Scientist: The binder covers a surface of dCTP deaminase made of several loops and short stretches of strand. Here are the two chains.

Target: MLLSHTELLDLVDQRVIQNTTHDNVNGASIDVRLGATLLIERLYPSDQRPIVNLAARESPVLIPKPLDLYNGWVLEPGDFVLAATVETFHLPNDLCCEFKLKSSVARSGIEHSLAGWGDPGWSDATLTLELRNTLQHQALRLEPGMKIGQVIFWRLNTPVPDNASYSKRGQYNGQKLPQPSKGIR

Starting minibinder, 68 residues: GSAFKTAEDLRAFLRQALRQARAMAAQGIPPEGDLDREPENPDDALDYLFPPEQAQQYRDLLAELERQ

Predicted complex (target, then binder):
Amino acid sequence: MLLSHTELLDLVDQRVIQNTTHDNVNGASIDVRLGATLLIERLYPSDQRPIVNLAARESPVLIPKPLDLYNGWVLEPGDFVLAATVETFHLPNDLCCEFKLKSSVARSGIEHSLAGWGDPGWSDATLTLELRNTLQHQALRLEPGMKIGQVIFWRLNTPVPDNASYSKRGQYNGQKLPQPSKGIR
Amino acid sequence: GSAFKTAEDLRAFLRQALRQARAMAAQGIPPEGDLDREPENPDDALDYLFPPEQAQQYRDLLAELERQ
Repeated sequence: MLLSHTELLDLVDQRVIQNTTHDNVNGASIDVRLGATLLIERLYPSDQRPIVNLAARESPVLIPKPLDLYNGWVLEPGDFVLAATVETFHLPNDLCCEFKLKSSVARSGIEHSLAGWGDPGWSDATLTLELRNTLQHQALRLEPGMKIGQVIFWRLNTPVPDNASYSKRGQYNGQKLPQPSKGIR
Repeated sequence: GSAFKTAEDLRAFLRQALRQARAMAAQGIPPEGDLDREPENPDDALDYLFPPEQAQQYRDLLAELERQ
């Protein structure tokens, strides 16, 4: 069942989502804000561009960059960044969540990857965001603390048993940073 | 303005930034501030997190919000 406004206020009070307030709770979502650090692709000369073998559990080299308060980070056309939410998540075994961009951010030409899912048992972690500027000619400025998206929550009819929970099988519990891929598997 | 409406809001953001910086430093990637280590005095945490001009921007905004 999709959680509504009053149920979402309860999640904030129960600290299922932390570093937020009731003011960020909409009718059926909770706004989330861009954290202080991005991961940016390392640049290579054109004759030294490596091939990252995802099947061999390799991942792209990304450089952490803190956001300037006013200058933020300028996404050039086609640029890709990893980011994390300010908010920290502590999902019980009967709750999952999904990230969506704010309409105004999406209408500005930012795309997010369709992997913004929080499994039951995913805990003590920020949500990693995968953001790309899809415009061909105009750069877009990201600022620290901006409302970048929103999260919707679903309660499961039956809790996930402990042996199948993200708390025992997940790769990203305790994640404070935007996290690059740990490889395909 | 900025995305921060109150001093409490900005302090919560900076606390999370510090948590992220600690995690990054533990992986061998310290923050870009002037201090090599997280200071014991929390008033100096901004100089650990950010270069001087950026640290001053956050400090000035926090002071402004606290006057409200």

How should I read the results?

Colleague: Every structure and effect on binding here is computed, not measured. Each design is compared with the parent sequence, the best one so far.

Scientist: What do R11S and D44E do together?

Colleague: Binder R11, in helix 1, and D44, in helix 2, have no lasting contact with the target. The pair is predicted to stabilize the complex, and both enter the parent sequence. Neither new residue holds a contact either, so the interface offers no explanation.

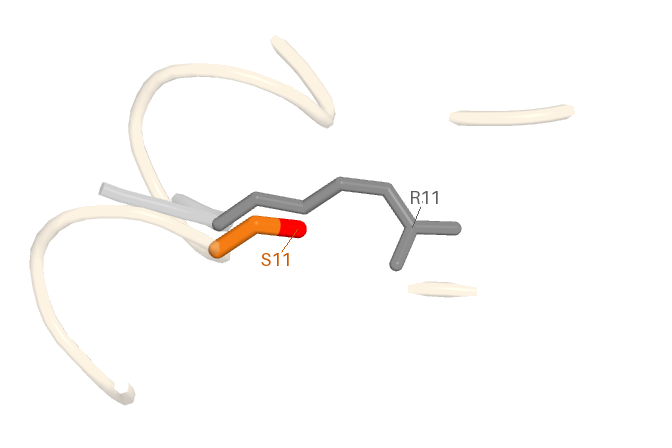
R11S, in the colours used for close-ups: old side chain gray, new one orange and target residues blue, though none is near enough to draw here. These views use one predicted model apiece and draw its polar contacts as dashes; the discussion ignores those that don't recur across predictions.

Scientist: And A3V, in the binder's opening loop?

Colleague: A3 rests against target G145. Predicted affinity is lower with valine, so alanine stays. V3 touches the same glycine; perhaps a branched side chain fits poorly so near the target's backbone.

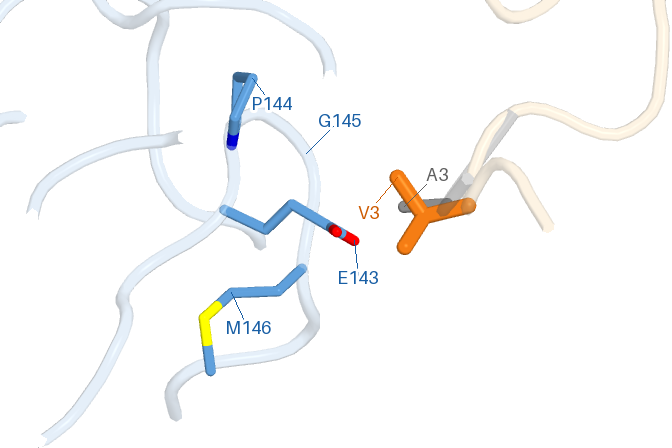
A3V beside target E143, P144, G145 and M146.

Scientist: What about A17R, A23G and Y58W?

Colleague: In helix 1, A17 grazes target A36, and A23 lies against target K176 and L177. In helix 3, Y58 hydrogen-bonds to the target's L67 backbone and leans on L69. This design is far less likely to bind, by the model, and is dropped. It has no reliable placement on the target. Arginine or tryptophan might crowd the interface, and glycine might loosen the helix.

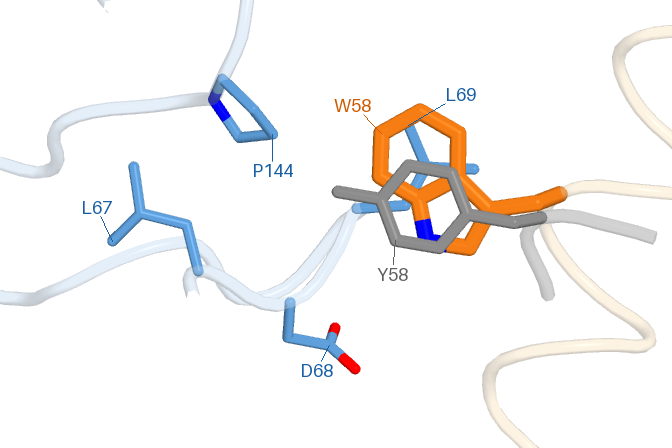
Y58W near target L67, D68, L69 and P144.

Scientist: Does Q27L matter?

Colleague: Binder Q27, in helix 1, only brushes target Q179. The modelled interaction is about unchanged, and glutamine remains. Leucine finds no steady partner, suggesting a peripheral position.

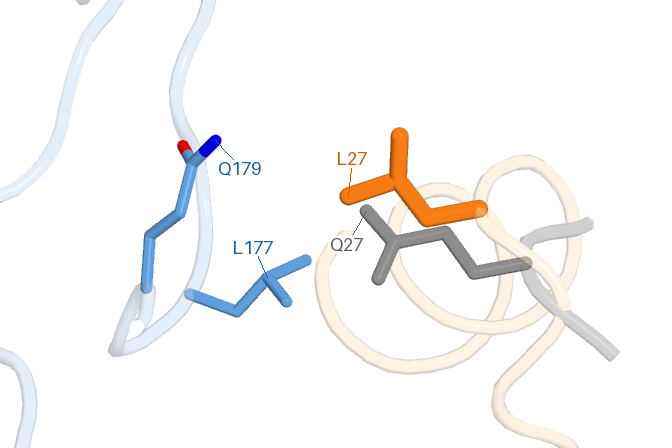
Q27L near target L177 and Q179.

Scientist: How do G1N, A3I and D9K fare?

Colleague: Binder G1 skims target Y70, A3 sits on target G145, and D9, in helix 1, forms a salt bridge with target R33. The trio is predicted to destabilize the complex greatly and is discarded. No dependable arrangement emerges. Lysine would bring positive charge toward R33, and isoleucine is branched like the earlier valine, but their effects cannot be separated.

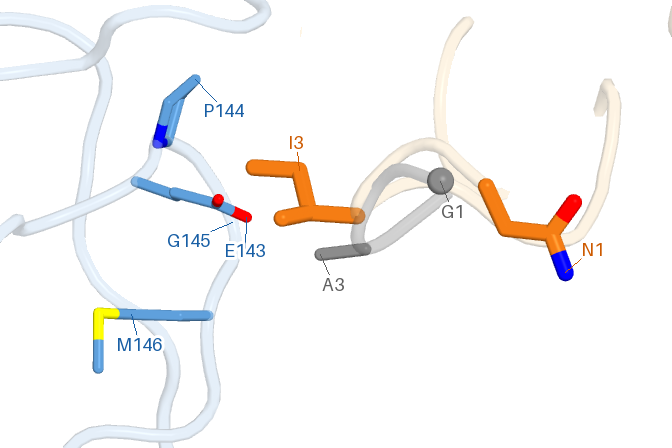
A3I and G1N overlaid on the parent's pose, near target E143 to M146.

Scientist: Suppose helix 3 takes Q54P and Y58R?

Colleague: Binder Q54 touches target D68, while Y58 engages target L67 and L69. These substitutions are expected to hurt badly, so neither is kept. The model cannot place the binder confidently. Proline may disturb the helix, and arginine may replace the aromatic packing poorly.

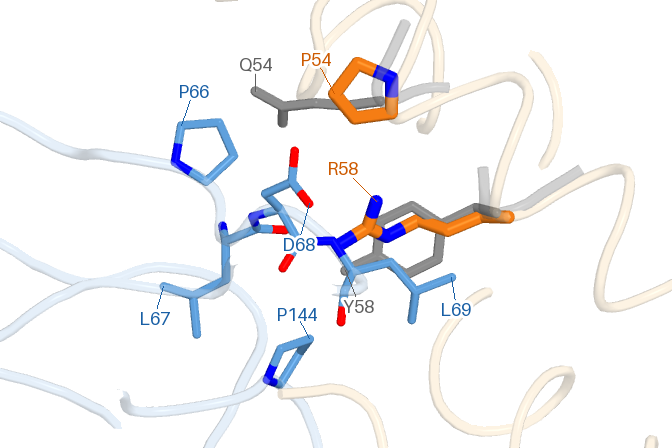
Y58R and Q54P overlaid on the parent's pose, beside target P66 to L69.

Scientist: What follows from F13A, Q16N and Q27R, all in helix 1?

Colleague: Binder F13 spans target G35, A36, V86, P144 and G145; Q16 touches V86, and Q27 grazes Q179. The modelled interaction gets weaker, and the parent sequence stands. A13 scarcely reaches A36 and V86, N16 hydrogen-bonds to the T85 and V86 backbone, and R27 holds no contact. The binder shifts, gaining contacts with target N19 and E143 but losing some with K176, L177 and L69. Removing the broad phenyl ring is a plausible cause, though it is not tested alone.

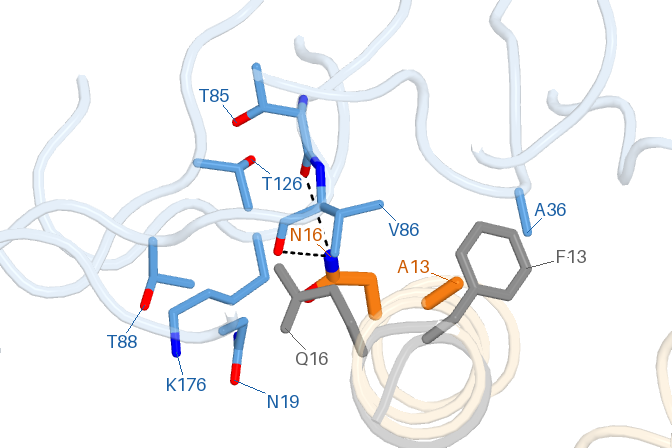
Q16N and F13A near target N19, A36, T85 and V86.

Scientist: And M24L, further along that helix?

Colleague: Binder M24 nestles against target P64 and L177. Predicted affinity hardly moves, and methionine is retained. Leucine keeps both contacts, so either hydrophobic side chain seems to serve.

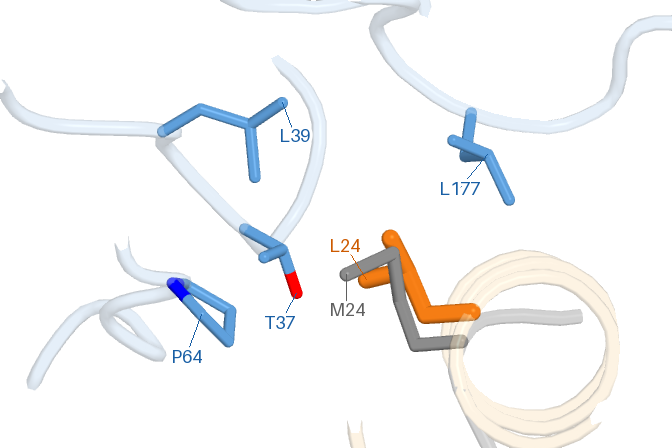
M24L among target T37, L39, P64 and L177.

Scientist: What happens with F4S, A23M and E32D?

Colleague: Binder loop residues F4 and E32 touch the target, F4 at L69, P144 and G145, and E32 at P66. A23 meets K176 and L177. Predicted affinity is much lower, and all three are set aside. The binder's position becomes uncertain. Serine gives up a large nonpolar surface, methionine may crowd the target, and aspartate has less reach; any could contribute.

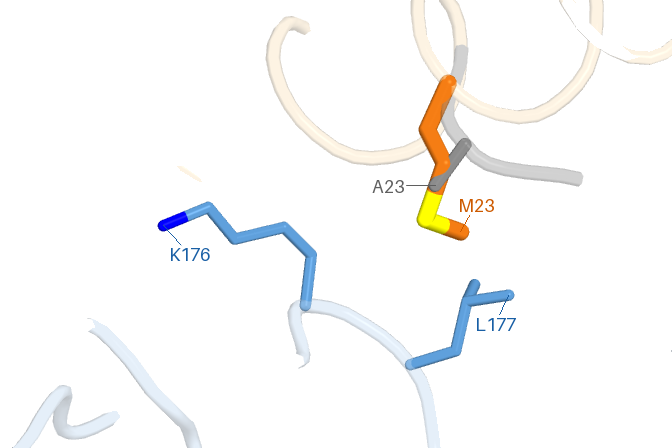
A23M overlaid on the parent's pose, beside target K176 and L177.

Scientist: How about F4Q, F13M and L61F?

Colleague: The binder's two phenylalanines share target P144 and G145, and L61, in helix 3, contacts target L69. The model makes binding far less likely, so the parent sequence is unchanged. No trustworthy complex appears. Losing both rings may strip away a nonpolar core, although added bulk at 61 could also matter.

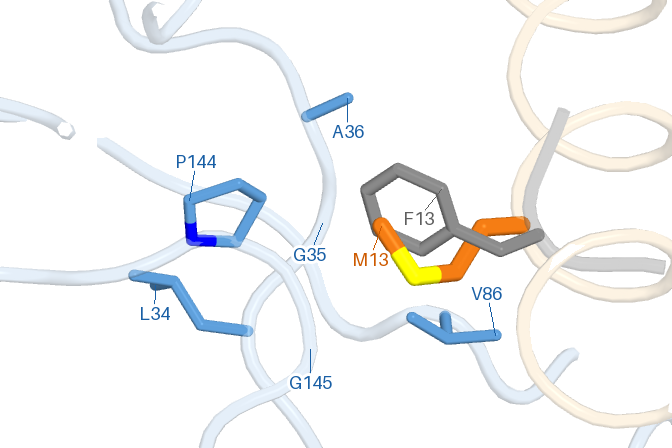
F13M near target G35, A36, V86, P144 and G145.

Scientist: What does Q20E do in helix 1?

Colleague: Binder Q20 hydrogen-bonds to the target's K176 backbone and lies along K176 and L177. This substitution is predicted to stabilize the complex greatly, and it joins the parent sequence. E20 still touches L177 but hydrogen-bonds to both the backbone and side chain of target T37. A carboxylate can accept bonds from an amide and a hydroxyl together, which probably explains the gain. Elsewhere, contacts appear with target N19 and M146, while binder F50, Q57 and Y58 each lose one.

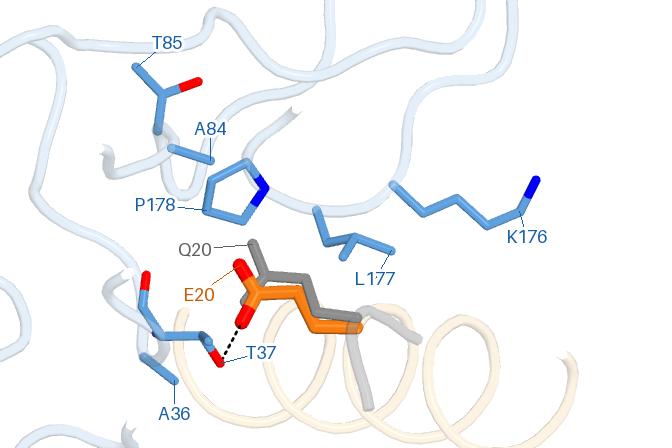
Q20E near target A36, T37, K176 and L177.

Scientist: Then F13T with E20I?

Colleague: Binder F13 covers its patch from target G35 and A36 across to P144 and G145, and E20 bonds to target T37. The combination is expected to hurt and is not adopted. T13 keeps G35, A36 and V86 but misses P144 and G145. I20 touches T37 and L177, yet its side chain cannot hydrogen-bond. Either loss could outweigh the contacts regained around target K65 to L67.

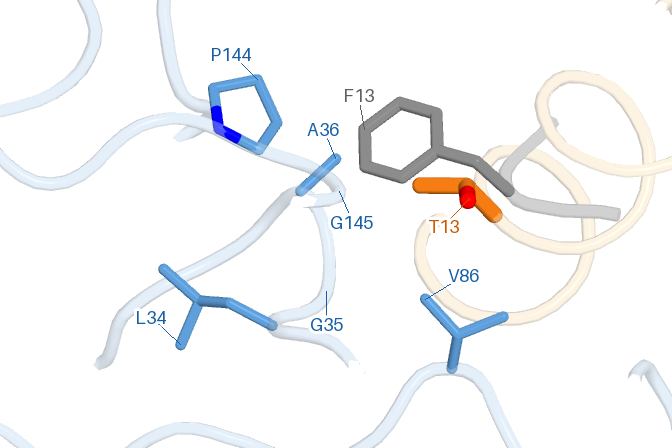
F13T near target G35, A36, V86, P144 and G145.

Scientist: What of D34S?

Colleague: D34, in a binder loop, has no regular partner on the target. The substitution is expected to make little difference, and aspartate stays. Serine likewise holds no contact.

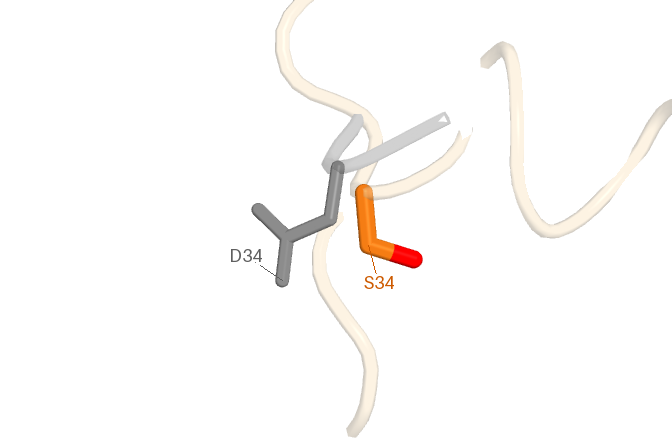
D34S, with no target residue near enough to draw.

Scientist: And D9E, Q16W and A23K?

Colleague: Binder D9 pairs with target R33. Q16 now touches target V86 and T126 and bonds to the K176 backbone, while A23 adjoins K176 and L177. The modelled interaction gets much weaker, so none is carried forward. The binder has no convincing placement. Glutamate preserves the charge, but tryptophan may be too bulky, and lysine could repel K176.

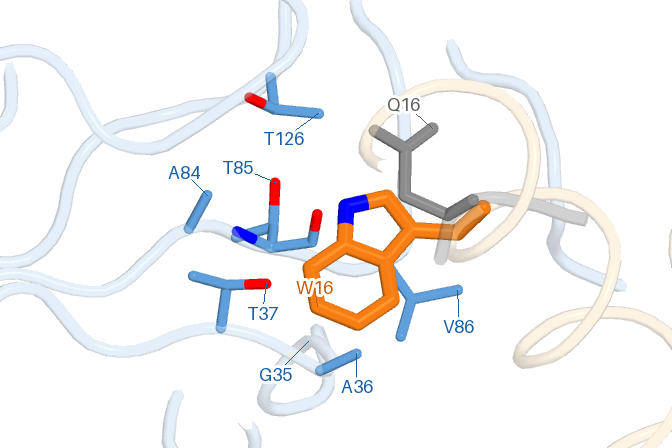
Q16W overlaid on the parent's pose, near target T85, V86 and T126.

Scientist: What comes of S2Y, Q16M and L61K?

Colleague: Binder S2 brushes target Y70 and E143, Q16 has the contacts just described, and L61 meets target L69. Predicted affinity is higher, and all three enter the parent sequence. Y2 hydrogen-bonds through its backbone to E143. M16 keeps V86 and T126 without the K176 bond, and K61 still touches L69, presumably through its carbon chain. Binder E32 regains a salt bridge with target K65, and binder R19 loses a like-charge encounter with K176. Flexible methionine may suit its partly nonpolar neighbours, but no single substitution can be credited.

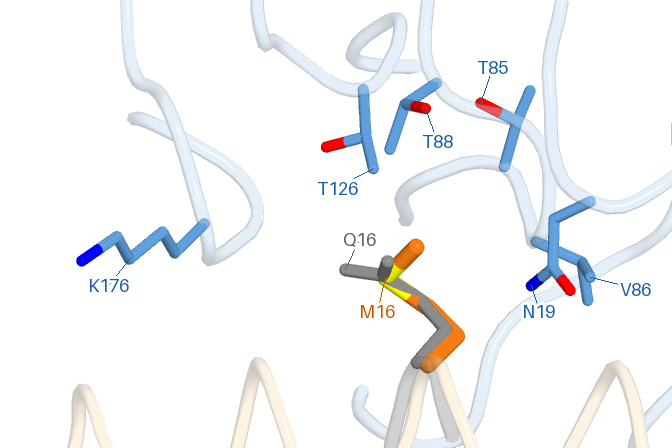
Q16M near target N19, V86, T126 and K176.

Scientist: Which design is best overall?

Colleague: That last one, carrying S2Y, R11S, Q16M, Q20E, D44E and L61K. Its modelled interface is confident, and its predicted affinity is far higher than at the start.

Final sequence: GYAFKTAEDLSAFLRMALREARAMAAQGIPPEGDLDREPENPDEALDYLFPPEQAQQYRDKLAELERQ

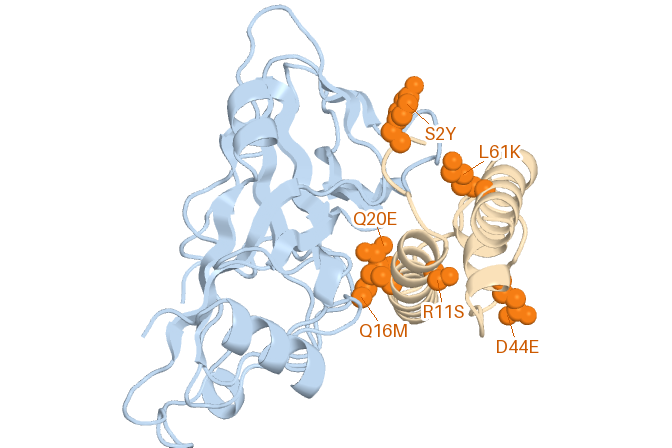
The final complex, with the target pale blue, the binder pale orange and side chains that differ from the start as orange spheres.

Scientist: So what does this target want from a binder?

Colleague: Most clearly, the predictions favor glutamate at binder position 20, hydrogen-bonding to target T37, and alanine over valine at 3, against target G145.

Evidence from combined substitutions is less direct. It favors phenylalanines at 4 and 13 over target P144 and G145, aspartate at 9 facing R33, alanine at 23 beside K176 and L177, and tyrosine at 58 along L67 to L69. Methionine is accommodated at 16 and lysine at 61. Position 24 accepts methionine or leucine, while 27 and 34 appear tolerant.

The predictions argue against removing those aromatic rings, enlarging the small residues, putting positive charge opposite target R33 or K176, or inserting proline into helix 3.